# Editing a nanobody against a DUF5615 domain-containing protein

The target was a DUF5615 domain-containing protein from Ekhidna.

Target sequence: MTKCFLKVKFIIDENISPQVAVIFRSHGLHAYHINEMKSNKKQRVKDDQLRSLTIHKGYIIVTKDDDFVKSFVSRKIPEKLIFVYGLEQKESLLTRMEEVIPDLTPLLEKHDFIEINAHEVRFPFAD

Starting nanobody, numbered sequentially along the chain: QVQLVESGGGLVQAGGSLRLSCAASGSISSIKAMGWYRQAPGKQRELVAVIRSDGTTNYADSVEGRSTISSDNAKNTVYLQLSSLKPEDTAVYYCNAYARLRGANTPLYEYWGQGTQVTVSS

The predicted pose of the binder on its target:
């Protein structure tokens, strides 16, 4: 059975293990950890620069930083957001991402904001 | 340590076909996924195709319908058959593996080959 790749690109924020980007790619998703996108690996990417990428390049941000949730609600930036919380241990995070990733593409066609924790995938702004 | 060795690249006429091979060797306990990426000059490396240990496959839109990824798990080898080749398929093709090394509680890591050039002439 053959599946087409989703065209959208994911950026895994600094506060999430770079191995999440590897897991995304192993499932056929176009994903980068922010550290893979830096020309200078010591350079920090500010939140406004990351938000700008979502406007101009169509990236979806995956983050644990609830400031992105606040800016999504108030400014619709980023335009699509995956917020991860309650997954503080690396092994739990990686296992959970493996579980959820097969469902992400169809969910992102319907939802601009997805929350992921250890137990559920939530859609706080679904109609 | 893991080594990935690509082969099968070269110069081909538009409309032709190539079969790329990549063999993984080293102290590997399991391979979760193997795949192919490509990078044209001045462009970012992009995923072309991936096959997971459960047999699931995914393809980039640009090669959908004219490529087949397969594996020989006994040899830790992945193959990419490309057909109906176009000049825009010209790139360095990299083998990739997401794998666990032997040992107690070893993590999964991503490994890359050195790449093999594919050039499609019109």
């Amino acid at each position: 059975m053959t599946k087409c790749f989703l065209k959208v690109k994911f950026i895994i924020d600094e506060n999430i293990s770079p191995q999440v980007a590897v897991i995304f790619r192993s499932h056929g998703l176009h994903a980068y950890h922010i550290n893979e996108m830096k020309s200078n690996k010591k350079q920090r990417v500010k939140d406004d620069q990351l938000r700008s990428l979502t406007i101009h390049k169509g990236y979806i941000i995956v983050t644990k930083d609830d400031d992105f949730v606040k800016s999504f609600v108030s400014r619709k930036i980023p335009e699509k957001l995956i917020f991860v919380y309650g997954l503080e241990q690396k092994e739990s995070l990686l296992t959970r991402m493996e579980e959820v990733i097969p469902d992400l593409t169809p969910l992102l066609e319907k939802h601009d904001f997805i929350e992921i924790n250890a137990h559920e995938v939530r859609f706080p702004f679904a109609d | 340590q893991v080594q990935l060795v690509e082969s099968g690249g070269g110069l081909v006429q538009a409309g032709g076909s190539l079969r790329l091979s990549c063999a993984a060797s080293g102290s590997i306990s399991s391979i979760k996924a193997m795949g192919w990426y490509r990078q044209a000059p001045g462009k970012q490396r992009e995923l072309v195709a991936v096959i997971r240990s459960d047999g699931t496959t995914n393809y980039a839109d640009s090669v959908e319908g004219r490529s087949t990824i397969s594996s020989d798990n006994a040899k830790n080898t992945v193959y990419l058959q490309l057909s109906s080749l176009k000049p825009e398929d010209t790139a360095v093709y990299y083998c990739n593996a997401y794998a666990r090394l032997r040992g107690a509680n070893t993590p999964l890591y991503e490994y890359w080959g050195q790449g093999t050039q594919v050039t499609v002439s019109s």

All structures and effects on binding described here were predicted by computer, and none was measured in a laboratory.

## Asparagine 58 to isoleucine

Changing the binder's asparagine 58 to isoleucine, in CDR2, gave a candidate that ranked higher than the starting design. Asn58 had rested against the target's Gly28, in a loop. With isoleucine the binder shifted, and the new side chain only grazed the target's Leu6, His27 and Gly28. A nonpolar residue may have suited this spot better, but such light contacts did not clearly explain the gain. The edit was kept.

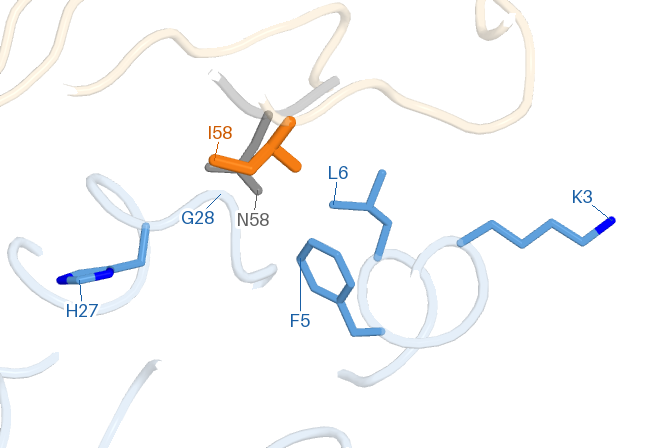
Asparagine 58 to isoleucine, with the old side chain in gray, the new one in orange and target residues, including Leu6, His27 and Gly28, in blue. Here and below, any dashes link polar atoms that lie close in one sampled model; some don't hold up in repeat predictions, and the text doesn't count them.

## Alanine 33 to glycine

The edit of alanine 33 to glycine, in CDR1, ranked lower than the best design so far. The methyl group of Ala33 had sat against the target's Ser26, whereas glycine made no lasting contact. Losing that small piece of packing, perhaps along with some backbone stiffness, was the likely cost. Alanine stayed.

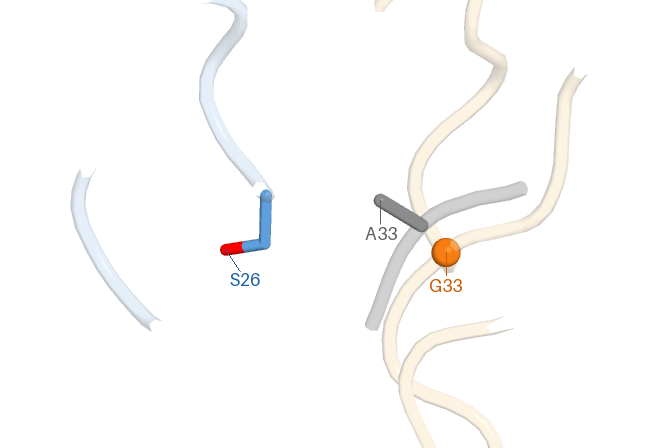
Alanine 33 to glycine, beside the target's Ser26.

## Tyrosine 98 to histidine

In CDR3, changing tyrosine 98 to histidine produced a higher-ranking candidate. The binder's Tyr98 had lain against Val22, Arg25 and Ser26 on a target helix, and the smaller histidine ring kept the last two. Elsewhere, the binder's Ile58 met the target's Cys4, and its Glu64 formed a salt bridge with the target's Lys3. The smaller ring may have let the nanobody settle more comfortably. His98 was carried forward with Ile58.

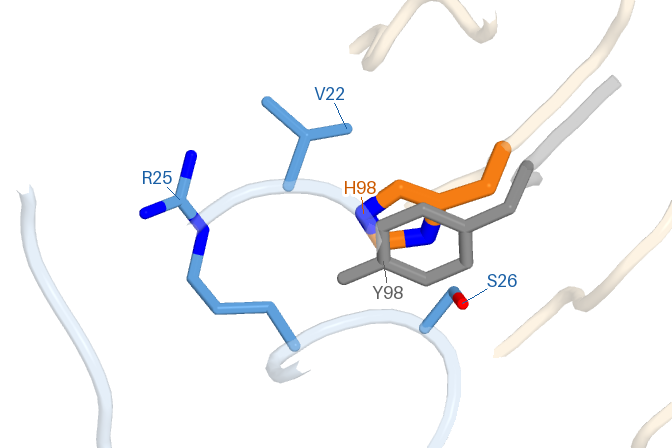
Tyrosine 98 to histidine, with the target's Val22, Arg25 and Ser26.

## Arginine 52 to histidine

The candidate that changed arginine 52 to histidine, in CDR2, ranked far lower and was dropped. Arg52 had hydrogen-bonded to the target's Ser26, including its backbone, and to His27. It had also leaned on that histidine and formed a salt bridge with the target's Glu98. After the edit, the binder could not be placed with confidence. Histidine is shorter and mostly uncharged, so it probably could not sustain this network.

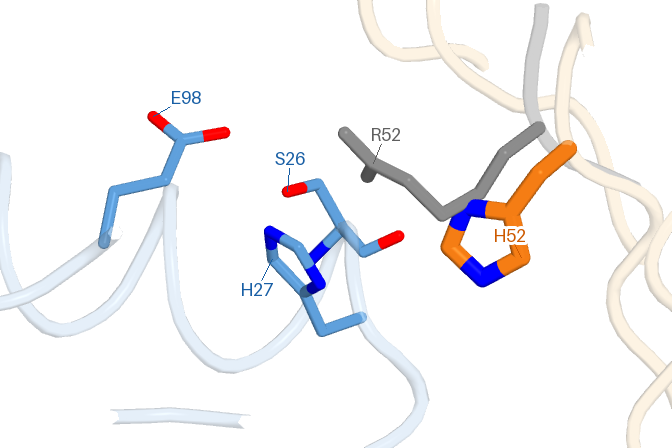
Arginine 52 to histidine, with the target's Ser26, His27 and Glu98.

## Leucine 108 to glutamate

Editing leucine 108 to glutamate, in CDR3, lowered the ranking. Leu108 had covered the target's Val22 and Ile23 while its backbone hydrogen-bonded to the target's Gln19. Glutamate lost these contacts and lay near the target's Glu98, another negative charge. The binder shifted, trading its contacts with the target's Lys3 and Cys4 for others at Gly28 and Tyr32. Lost hydrophobic packing and charge repulsion plausibly both contributed, and leucine was retained.

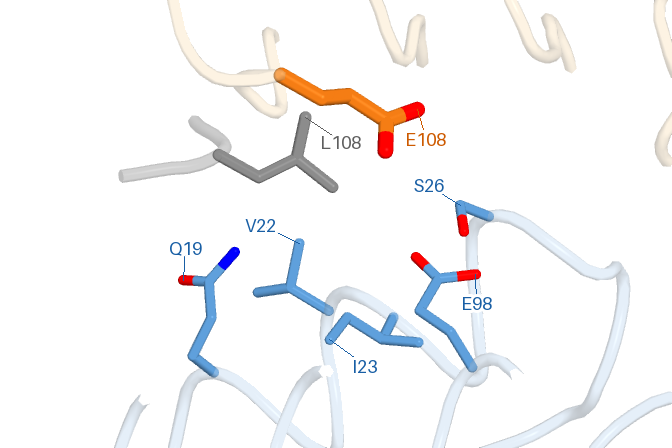
Leucine 108 to glutamate, with target residues including Gln19, Val22, Ile23 and Glu98.

## Threonine 56 to serine

With the CDR2 edit of threonine 56 to serine, the design ranked far lower. Thr56 had made no stable contact with the target, and serine only brushed the target's Met1. Although some contacts appeared elsewhere, the binder's Arg52 lost a hydrogen bond to the target's Ser26 and its salt bridge to Glu98, and Ile58 left the target's Cys4. Threonine's branched side chain may have helped to shape the loop that presents Arg52, an example of how a residue could matter indirectly. The edit was discarded.

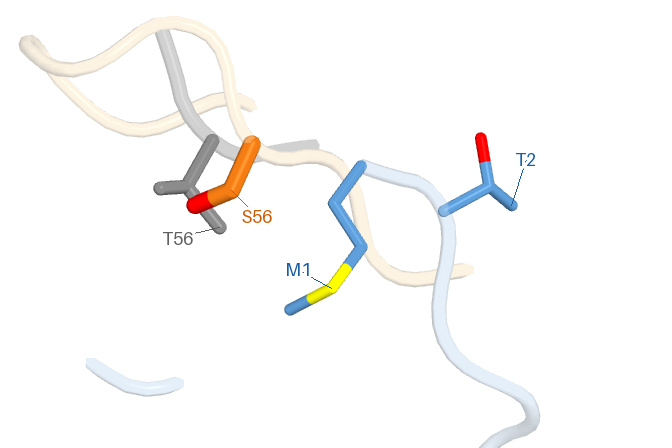
Threonine 56 to serine, near the target's Met1 and Thr2.

## Leucine 108 to tyrosine

Changing leucine 108 to tyrosine left the ranking about level with the best design so far. Tyrosine gave up leucine's contacts with the target's Gln19, Val22 and Ile23 and found no steady replacements. The binder moved, losing contacts made by its Ala33, Leu47 and Arg52, while its Lys32 engaged the target's Ser26 and Glu98. The tie therefore seemed to reflect a different, compensating arrangement. Leu108 remained.

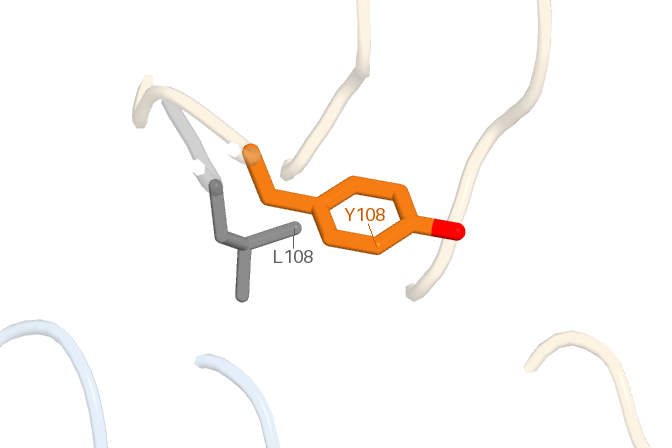
Leucine 108 to tyrosine, with the old binder laid onto the new pose and no target residue close enough to be drawn.

## Arginine 52 to threonine

The edit of arginine 52 to threonine ranked far lower and was not kept. No reliable binding arrangement emerged. Threonine can form hydrogen bonds, but it is short and neutral, and presumably could not span the target's Ser26, His27 and Glu98 as arginine had.

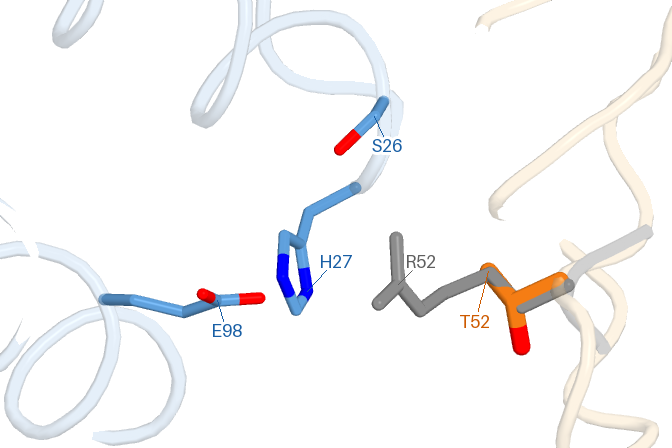
Arginine 52 to threonine, laid onto the earlier design's pose beside the target's Ser26, His27 and Glu98.

## Leucine 108 to isoleucine

Changing leucine 108 to isoleucine sent the candidate far lower in the ranking. Its position on the target became uncertain, leaving no new contacts to explain the drop. Isoleucine matches leucine in size and hydrophobicity but branches nearer the backbone. That may have disturbed the fit against the target's Val22 and Ile23, or the backbone hydrogen bond to Gln19. Leucine again stayed.

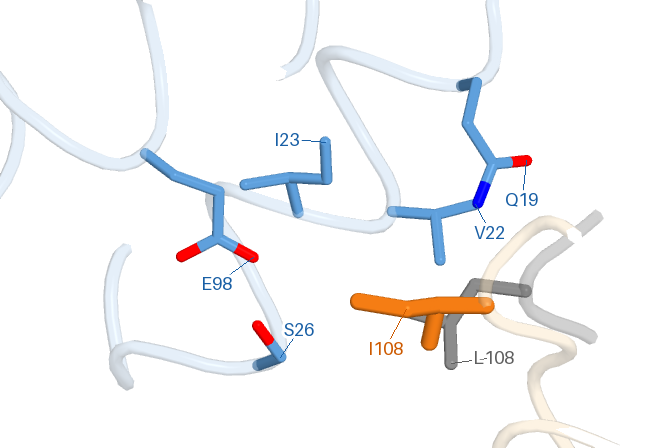
Leucine 108 to isoleucine, with target residues including Gln19, Val22 and Ile23.

## Proline 107 to aspartate

The candidate with the CDR3 edit of proline 107 to aspartate ranked higher. Pro107 had only skimmed the target's Gln19, whereas aspartate pressed against it and formed a salt bridge with the target's Lys90. The binder's Glu110 also gained packing against the target's Arg25, although the contacts with the target's Lys3 and Cys4 disappeared. The new charge pair was a likely source of the gain, and Asp107 joined Ile58 and His98 in the best design so far.

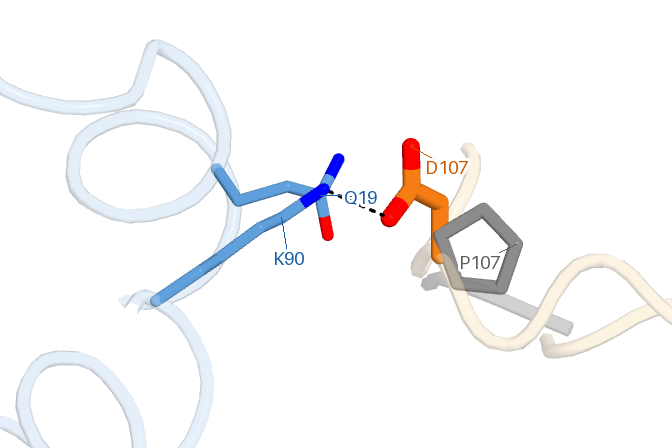
Proline 107 to aspartate, with the target's Gln19 and Lys90.

## Glutamate 110 to leucine

Editing glutamate 110 to leucine, also in CDR3, gave a far lower rank. Glu110 had lain along the target's Arg25 and paired with its positive charge, while leucine held no lasting contact. Elsewhere, the binder's Leu47 moved from the target's Gly28 to Leu6, and its Ile58 met Leu6 and His27. This added packing apparently could not make up for the salt bridge, and glutamate was retained.

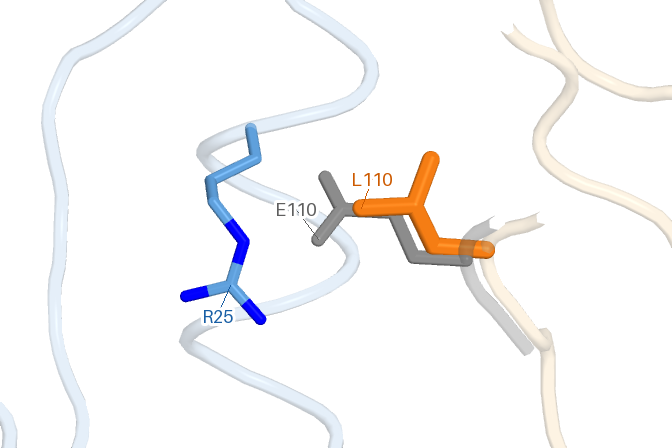
Glutamate 110 to leucine, beside the target's Arg25.

## Alanine 33 to glutamate

The change of alanine 33 to glutamate ranked far lower and was set aside. Alanine had fitted against the target's Ser26, but with glutamate the prediction gave no dependable placement. A long, charged side chain probably had too little room there.

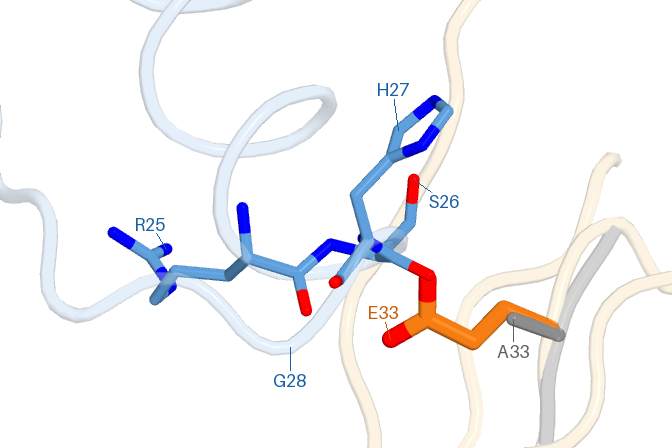
Alanine 33 to glutamate, laid onto the earlier design's pose with the target's Arg25, Ser26, His27 and Gly28.

## Arginine 52 to leucine

When the edit was arginine 52 to leucine, the candidate ranked far lower. As with histidine and threonine, the complex could not be modelled confidently. Leucine offers bulk, but its side chain can neither hydrogen-bond to the target's Ser26 and His27 nor pair with Glu98. Together, these replacements suggested a need for arginine's combination of reach, charge and hydrogen-bond donors. Arg52 was kept.

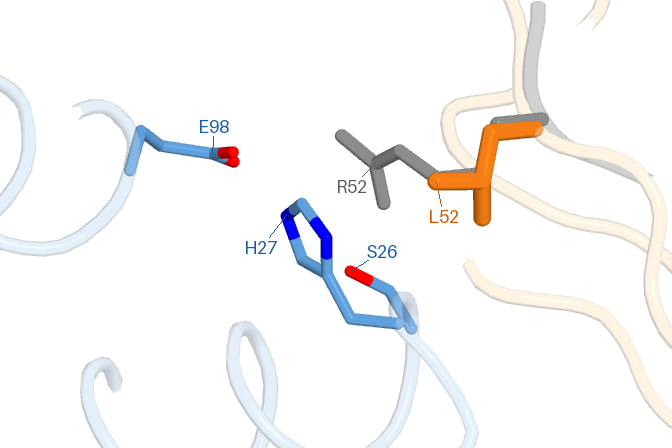
Arginine 52 to leucine, laid onto the earlier design's pose with the target's Ser26, His27 and Glu98.

## Aspartate 107 to serine

Changing aspartate 107 to serine ranked lower than the best design so far. Serine lost the salt bridge to the target's Lys90 and made only glancing contact with Gln19. This supported the idea that aspartate's charge and fit mattered, beyond the mere removal of proline. Aspartate stayed.

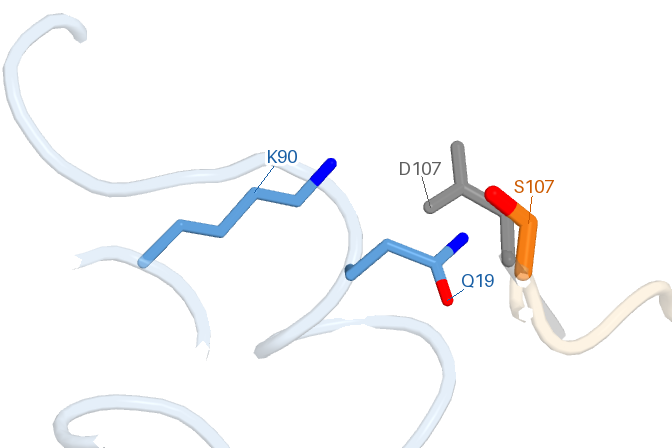
Aspartate 107 to serine, with the target's Gln19 and Lys90.

## Lysine 32 to serine

After the CDR1 edit of lysine 32 to serine, the ranking was essentially unchanged. Lys32 had scarcely reached the target's Glu98, and serine made no steady contact, so there was seemingly little to lose in this pose. The edit was not carried forward.

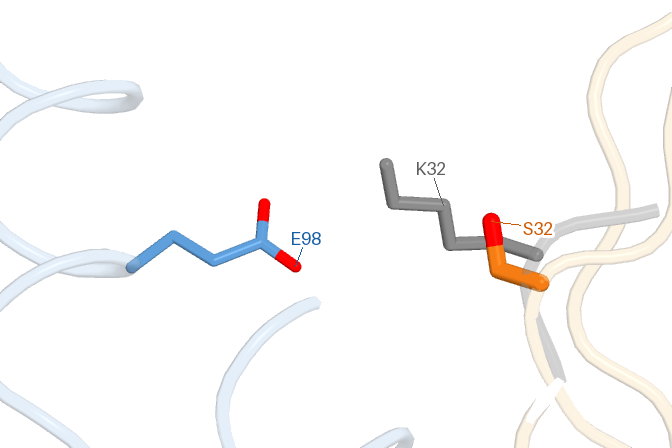
Lysine 32 to serine, near the target's Glu98.

## The final design

The best design overall combined asparagine 58 to isoleucine, tyrosine 98 to histidine and proline 107 to aspartate. It ranked far higher than the starting nanobody, and its interface was predicted with confidence.

Final sequence: QVQLVESGGGLVQAGGSLRLSCAASGSISSIKAMGWYRQAPGKQRELVAVIRSDGTTIYADSVEGRSTISSDNAKNTVYLQLSSLKPEDTAVYYCNAHARLRGANTDLYEYWGQGTQVTVSS

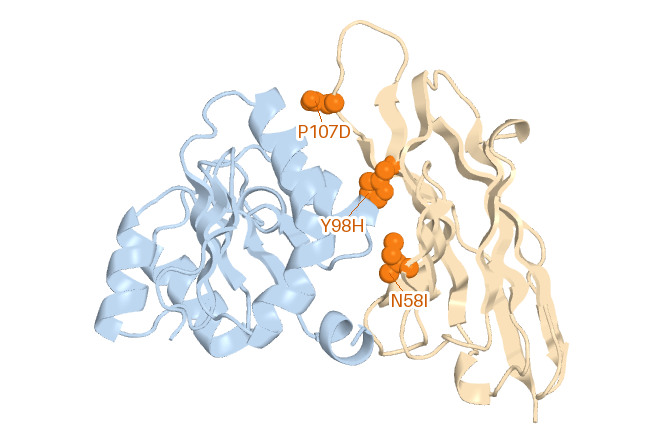
The whole final complex, with the target in pale blue, the binder in pale orange and the side chains that differ from the start as orange spheres.

## What this target wants from a binder

The predictions favored a binder that gripped the target's helical stretch from Gln19 to His27 and matched the charges on and around it. Three salt bridges did this: the binder's Arg52 with the target's Glu98, Asp107 with Lys90, and Glu110 with Arg25. Arg52 also supplied hydrogen bonds to the target's Ser26 and His27.

For packing, the predictions favored a small alanine at binder position 33 against the target's Ser26, histidine over tyrosine at 98 against Arg25 and Ser26, and leucine at 108 over Val22 and Ile23. The framework's Leu47 rested on the target's Gly28 but was never varied. In CDR2, isoleucine at 58 and threonine at 56 were preferred despite little direct contact.

The edits to avoid, by these predictions, were replacing Arg52, removing the negative charge at 107 or 110, putting glycine or glutamate at 33, and putting glutamate at 108. Tyrosine at 108 was tolerated, but with a shifted pose. Even conservative edits needed caution, since serine at 56 and isoleucine at 108 both ranked far lower.